The target was a DUF402 domain-containing protein from a Chloroflexota bacterium, possibly represented here by a single domain. Its site lay mostly on β-strands, where hydrophobic and aromatic side chains sat beside acidic ones, with loops and a short helical stretch at the edges.

Target sequence: MPRQITITMLDHQGNRLVTYTGVLVEESADMLAVRCRWTSQEPVKLGLFTIEPGDVLIEYFYAREPFNIFAVHDPGGALKGWYCNLLESTRICRDSVEWADLALDLLAIPTGKRLLLDEDEFEALQPAPLQRRRATEGLNTLNEWLNRRQHPFSSSHDRA

Starting binder, 64 residues long: MDEEEILSLVERIERRFSRSMLFIALILQNPDLTSEEKNEQIEKILREAAERAIEELRKAKEKQ

Predicted starting complex, target first:
Amino acid sequence: MPRQITITMLDHQGNRLVTYTGVLVEESADMLAVRCRWTSQEPVKLGLFTIEPGDVLIEYFYAREPFNIFAVHDPGGALKGWYCNLLESTRICRDSVEWADLALDLLAIPTGKRLLLDEDEFEALQPAPLQRRRATEGLNTLNEWLNRRQHPFSSSHDRA
Amino acid sequence: MDEEEILSLVERIERRFSRSMLFIALILQNPDLTSEEKNEQIEKILREAAERAIEELRKAKEKQ
């Protein structure tokens, strides 16, 4: 049986805000990749790309990085773009992932274009120095991975 | 607020709402939540998005 993962996003006060599930498709020492089907009939415009009916999200959760990455694929498996959430904390357990939202997101598409979202909200939360440092380091790491086309920012065939 | 500031505000509000819709779609497909639990989470996301949008408008008025 495919292993199901419960994903919970917490708000800034630590309260449960979003709970959903997906199927584990990749696992390493410090990372889980979870496939979430997109069954909504309404498209969602994210700015640089749109999530449409039939698209598939592969969500990458990291034990040691202050972000997660949602890779969006069309029904044929072609990559459309990435939605990267900066986060305050992550907790990865055997069958679950819990993460605390930091209200700062980076969009990217395969052509190389990037868009940083919600900077004003992040500043309005008056982040502590440690939170600000994590966000800055997270953005630097995301940009470095994007520049190198490092997994998961490579094509769907990223094997050697 | 001048025209450039208004457009920037509208764009930020629109993107925040789009993010809310992303997570609402994920909540709706969760088989382990009851309809009541789904509605509760969706209401919370929408309320928070609206409150943030209202706060951004308030700050824009204070800046002027």

The binder formed two helices joined by a loop. Helix 1 set L22, F23 and L26 against the nonpolar part of the site and offered arginines to the target's acidic residues, while helix 2 ran alongside target L17, V18 and T19. All structures and outcomes below are computed predictions that have not been checked by experiment. Each variant was built from the running best and compared with it.

## Variant 1: L26V

L26V made a far poorer predicted binder, and the starting design remained the running best. In helix 1, L26 had rested against the ring of target Y20. With valine, the complex could not be modelled reliably. Valine is shorter, branches close to the backbone and favors helices less, so it may have failed to fill the space that leucine occupied.

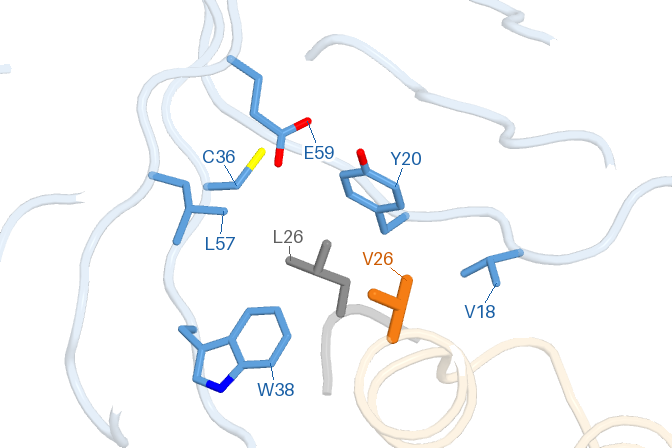
L26V near target Y20, W38 and L57, with the old side chain in gray, the new one in orange and target residues in blue. The close-ups each come from a single predicted structure, whose polar contacts are dashed; the text counts only contacts that most of the models share.

## Variant 2: R16K

R16K left predicted affinity essentially unchanged and was not kept. The helix 1 arginine had formed salt bridges with target D120 and E121. Lysine preserved these and also reached D118, suggesting that either flexible, positive side chain suited this acidic patch.

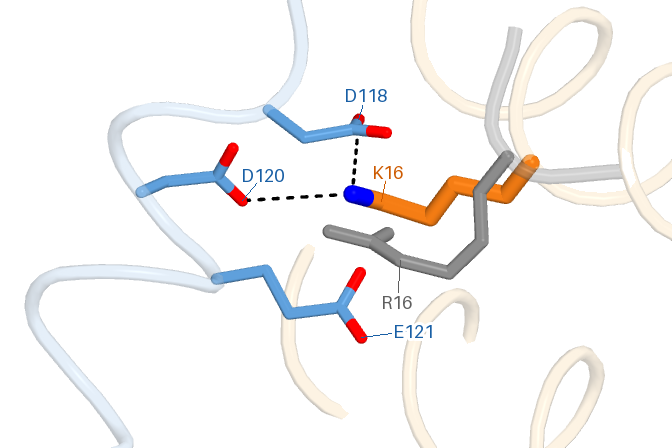
R16K beside target D118, D120 and E121.

## Variant 3: S20T/Q29E/Q41K

Predicted affinity fell sharply with S20T/Q29E/Q41K, which was discarded. Binder S20 had made no consistent contact, but Q29, late in helix 1, had hydrogen-bonded to target T39 and the backbone of R37. Q41, in helix 2, had lain against target L17 and V18 and hydrogen-bonded to the side chain and backbone of T19.

No dependable binding arrangement emerged. A glutamine amide both donates and accepts hydrogen bonds, whereas glutamate only accepts and lysine only donates. Either exchange could have done harm, but the three mutations were not separated.

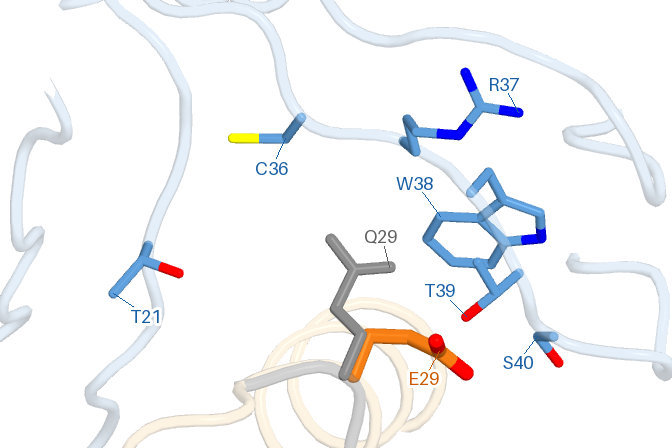
Q29E near target R37, W38 and T39, with the variant superimposed on the earlier design's pose.

## Variant 4: M21E

With M21E, predicted affinity rose greatly, and this variant became the running best. The helix 1 methionine had leaned against target V44, and glutamate did the same. Elsewhere, binder L26 gained contact with target L57, and binder Q29 settled against target T39. The helix may have seated more snugly, but the glutamate made no new contact itself, and the size of the gain was not readily explained.

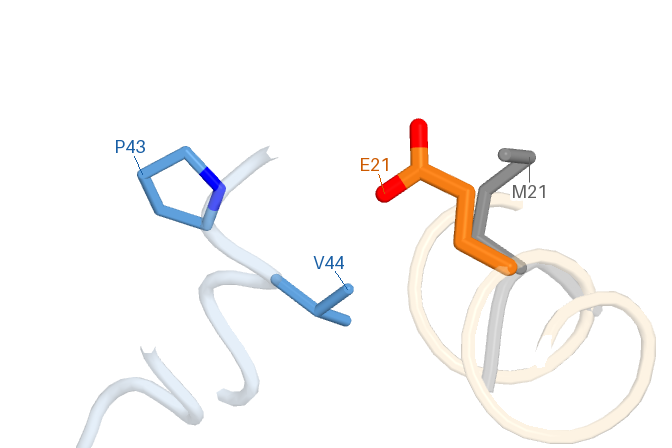
M21E next to target P43 and V44.

## Variant 5: R16E/Q41A/E56A

R16E/Q41A/E56A was expected to hurt badly and was dropped. In the running best, binder R16 only grazed target D118 and D120, while Q41 lay against target V18 and hydrogen-bonded to T19. Binder E56, in helix 2, sat near the like-charged target D120.

The variant could not be placed on the target with confidence. E56A removed a possible repulsion, but R16E put a negative charge by the same acidic patch, and Q41A removed the hydrogen-bonding amide. The latter two were plausible causes, though neither was tried alone.

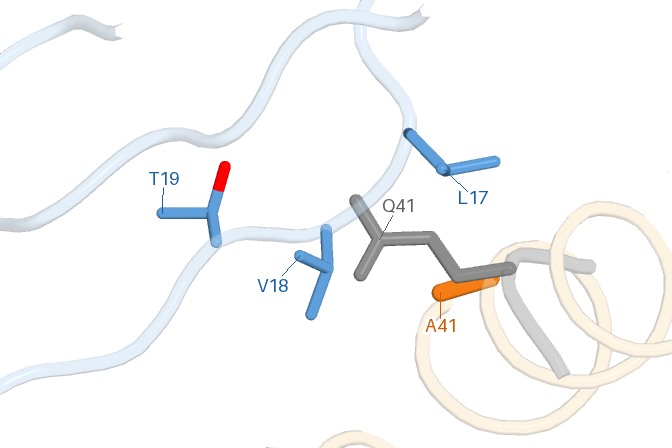
Q41A opposite target L17, V18 and T19.

## Variant 6: L22M

L22M was neither a better nor a poorer predicted binder, so leucine stayed. From helix 1, L22 had touched target W38 and F70. The longer, more flexible methionine kept these neighbors and extended to I51 and Y83. Evidently the pocket accepted either hydrophobic shape, and a wider set of contacts did not ensure an improvement.

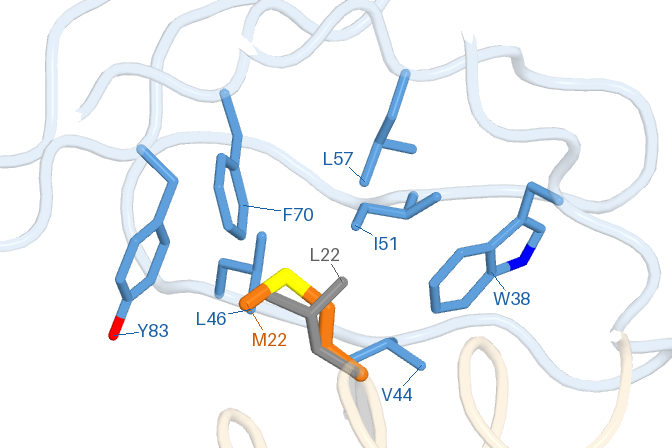
L22M among target W38, I51, F70 and Y83.

## Variant 7: R19Q

Predicted affinity fell with R19Q, and the mutation was rejected. R19, in helix 1, had formed salt bridges with target D101 and D105, hydrogen-bonded to Y83 and N85, and lain against Y83 and D105. The shorter, neutral glutamine retained only the interactions with Y83.

Nearby packing changed too. Binder L22 traded target F70 for Y83, and binder Q41 gained target L17, while binder L26 and Q29 lost their packing with target L57 and T39, respectively. Loss of the positive charge that paired with the aspartates was the likeliest cause of the decline.

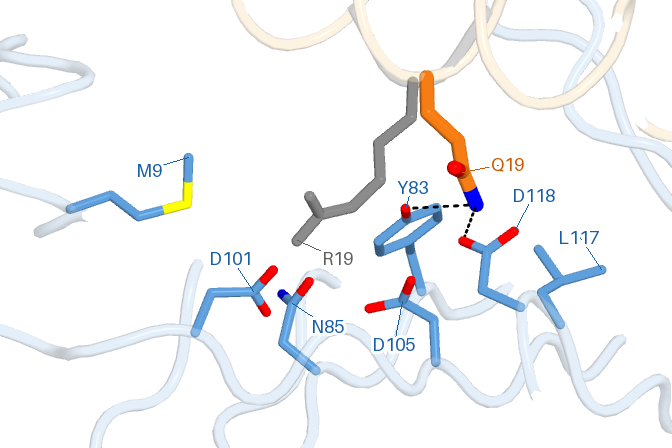
R19Q facing target Y83, N85, D101 and D105.

## Variant 8: L26M

L26M lowered predicted affinity steeply and was set aside. Binder L26 had nestled against target Y20 and L57, and methionine gave no trustworthy model of the complex. Since a shorter and a longer hydrophobic residue had both fared poorly, this position appeared to depend on leucine's particular shape.

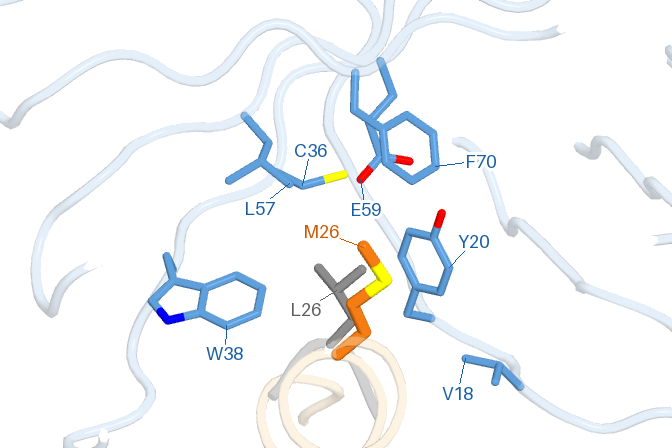
L26M near target Y20, W38, L57 and F70.

## Variant 9: R12K/A25G/E48Q

R12K/A25G/E48Q was a better predicted binder and became the running best, with all three mutations carried forward. In helix 1, R12 had by then lacked a consistent partner, whereas lysine lay against target D120 and formed a salt bridge with it. Binder A25 had touched target W38, and glycine instead made a backbone-to-backbone hydrogen bond with target T39, perhaps because losing the methyl group allowed a closer approach. In helix 2, E48 had faced the like charge of target D11. Neutral glutamine hydrogen-bonded to that aspartate and touched target L17.

Binder L22 also exchanged its packing with target W38 and F70 for contact with Y83 and a backbone hydrogen bond to W38. Binder L28 reached target T39, and binder L26 lost target L57. Each mutation offered a plausible benefit, so the credit belonged to the set.

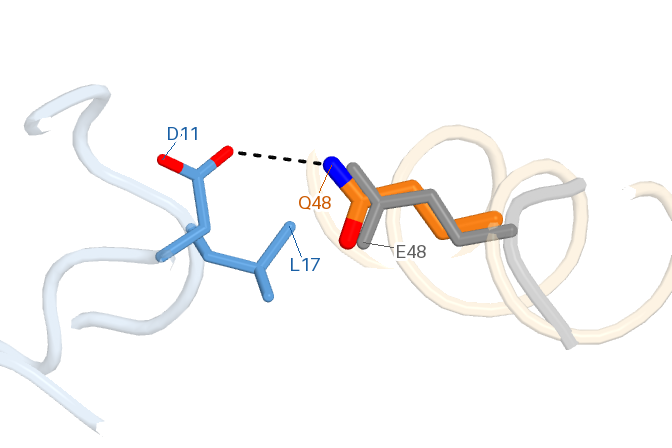
E48Q beside target D11 and L17.

## Variant 10: R19M/L22N/E56K

R19M/L22N/E56K was expected to hurt and was not adopted. The binder shifted on the target. Methionine at binder position 19 gave up arginine's interactions with target Y83, N85, D101 and D105 and lay against W38 and V44. Binder N22 left target Y83, touching W38 and hydrogen-bonding to T39. Binder K56 replaced a like-charge encounter with salt bridges to target D118, D120 and E121.

Binder R15 and R16 also paired with target D118, and R15 reached target L46, but binder K12 lost target D120 and binder S18 lost its bond to target K45. The new salt bridges apparently did not offset the losses. Removal of R19 was a reasonable suspect, given R19Q, although the other mutations may have contributed.

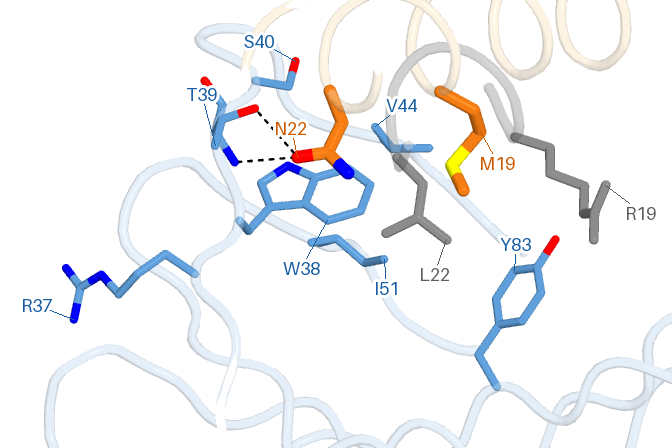
R19M and L22N near target W38, T39, V44 and Y83.

## Variant 11: F23M

F23M caused a large fall in predicted affinity and was discarded. The helix 1 phenylalanine had sat among target M9, V18, F70 and W99. With methionine, no convincing complex was obtained. A slender, flexible chain probably could not replace a broad, rigid ring in this partly aromatic pocket.

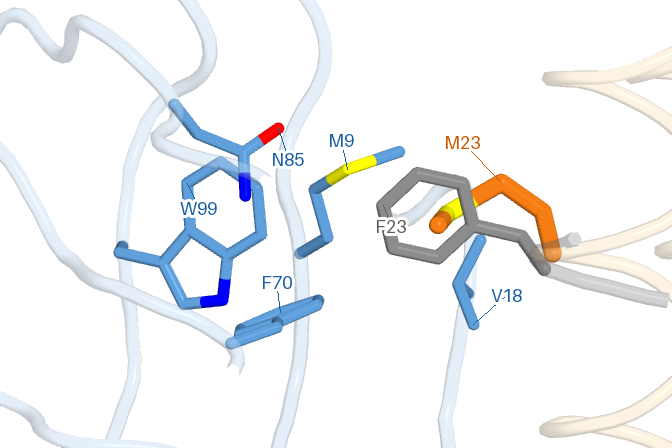
F23M surrounded by target M9, V18, F70 and W99.

## Variant 12: R16H/D32S/K59R

Predicted affinity held about level with R16H/D32S/K59R, and the running best stood. Binder R16 had formed a salt bridge with target E121, but the shorter, mostly neutral histidine only brushed D118 and E121. In the binder's loop, D32 had hydrogen-bonded to target Q4, which serine scarcely reached. In helix 2, R59 rested against target A124 more fully than lysine had.

Binder K12 also lost its packing with target D120, I45 its contact with target L17, and Q48 its hydrogen bond to target D11. These interactions seemed dispensable, unless gains masked their loss.

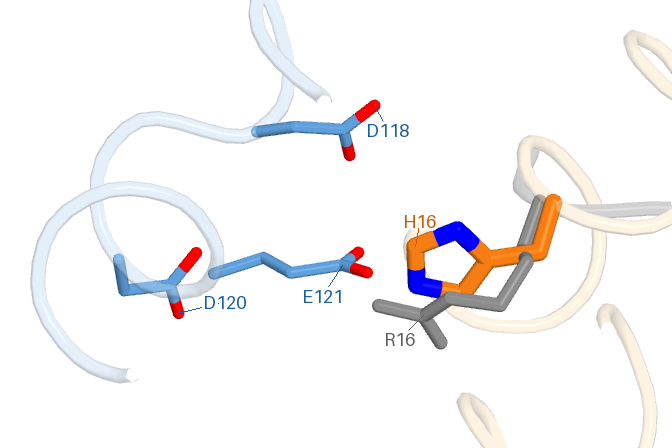
R16H beside target D118, D120 and E121.

## Variant 13: R16H/L22M/D32S

R16H/L22M/D32S was expected neither to help nor to hurt and was not kept. Binder H16 again lacked the salt bridge to target E121, S32 had no lasting contact in place of the bond to target Q4, and K12 lost its packing with target D120. Binder M22 preserved leucine's contacts with target W38 and Y83 and added L46 and F70. Extra hydrophobic contact might have balanced the polar losses, or each change might have mattered little.

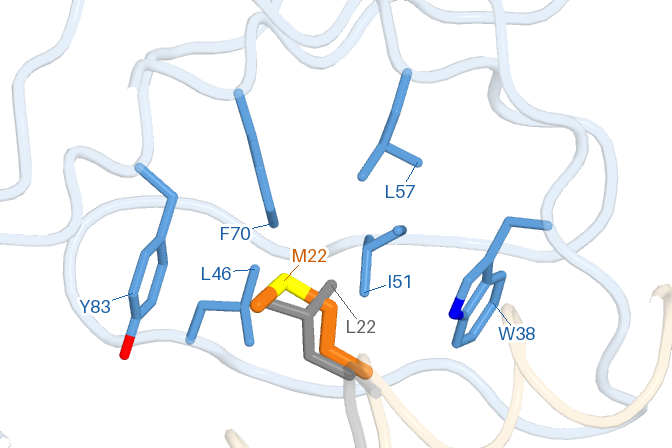
L22M near target W38, L46, F70 and Y83.

## Variant 14: L22M

L22M alone, now in the newer running best, again left predicted affinity about the same, and leucine was retained. Methionine kept the backbone hydrogen bond to target W38 and the contact with Y83 and reached L46 and F70, while binder L28 lost target T39. Because methionine brought no clear gain by itself, R16H/D32S had probably cost little in the preceding variant.

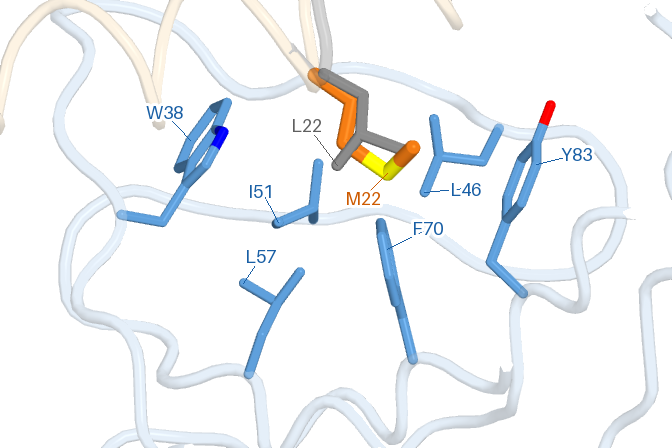
L22M among target W38, L46, I51, F70 and Y83.

## Variant 15: S18A

S18A was a comparable predicted binder and was not carried forward. The helix 1 serine had hydrogen-bonded to the backbone of target K45, whereas alanine, lacking the hydroxyl, only skimmed V44, K45 and L46. The bond may have been worth little, or alanine's preference for helices may have compensated.

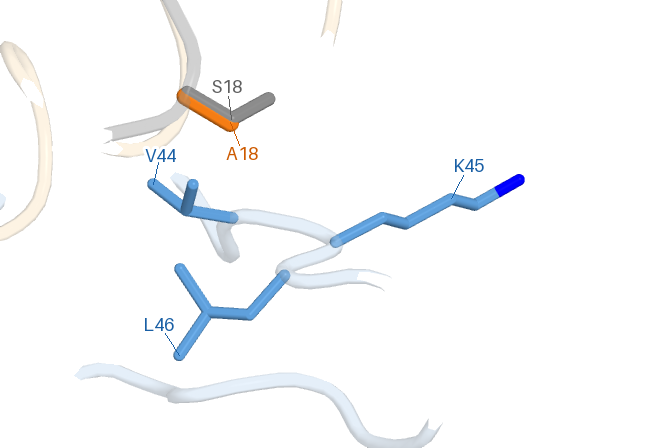
S18A beside target V44, K45 and L46.

## Variant 16: K59R

K59R made no appreciable difference to predicted affinity, so lysine remained. Both side chains made only glancing contact with target A124. This position, near the end of helix 2, appeared too peripheral for an exchange of positive residues to matter.

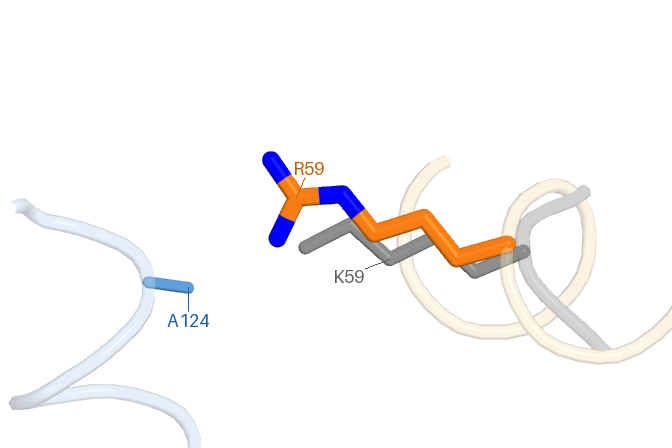
K59R near target A124.

## Variant 17: K44R

With K44R, predicted affinity stayed much as it was, and the running best was unchanged. The helix 2 lysine had made only slight contact with target R16 and L17. Arginine lay against L17 and hydrogen-bonded to the backbone of target R16. Such a bond may gain little when it merely replaces bonds to water.

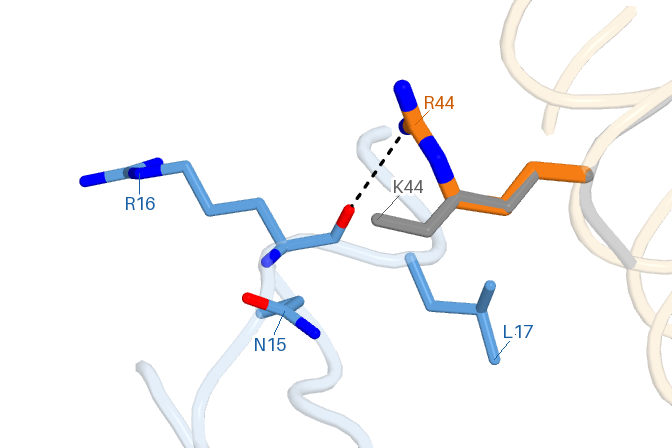
K44R alongside target N15, R16 and L17.

## The best design and what the target favored

The best design overall was variant 9, a far better predicted binder than the start, with a confidently modelled interface. It carried R12K/M21E/A25G/E48Q.

Final sequence: MDEEEILSLVEKIERRFSRSELFIGLILQNPDLTSEEKNEQIEKILRQAAERAIEELRKAKEKQ

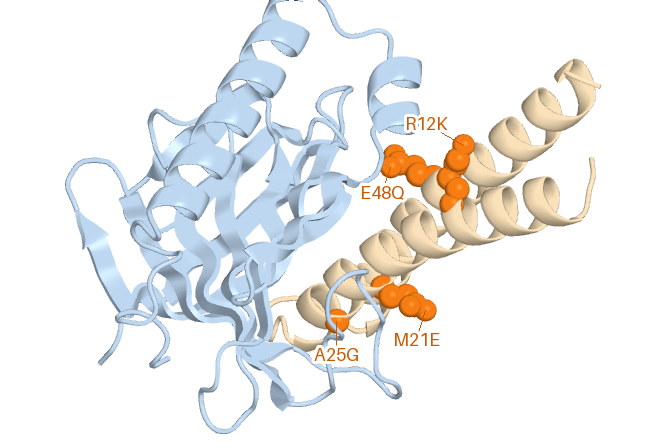
The whole final complex, with the target in pale blue, the binder in pale orange and side chains that differ from the start as orange spheres.

The predictions favored an interface carried by helix 1 of the binder. Position 23 called for phenylalanine's ring among target M9, V18, F70 and W99, and position 26 for leucine against target Y20. Position 19 was best served by arginine, long and positive enough to pair with target D101 and D105. Glutamate at position 21, beside target V44, gave the largest predicted gain, though its reason remained unclear.

Lysine at binder position 12, glycine at 25 and glutamine at 48 were favored as a group, providing a positive charge by target D120, a close backbone approach to T39 and a neutral partner for D11. The binder's glutamines at 29 and 41 were safest retained, although they were replaced only alongside other mutations. Position 22 accepted leucine or methionine, and positions 16, 18, 32, 44 and 59 tolerated modest changes.

The predictions argued against reshaping binder L26, removing the ring of F23 or neutralizing R19, and, less directly, against placing negative charge beside the target's acidic residues. Added contacts at the margins did little by themselves. What this target favored was closely fitted hydrophobic side chains, flanked by polar groups that complemented its own.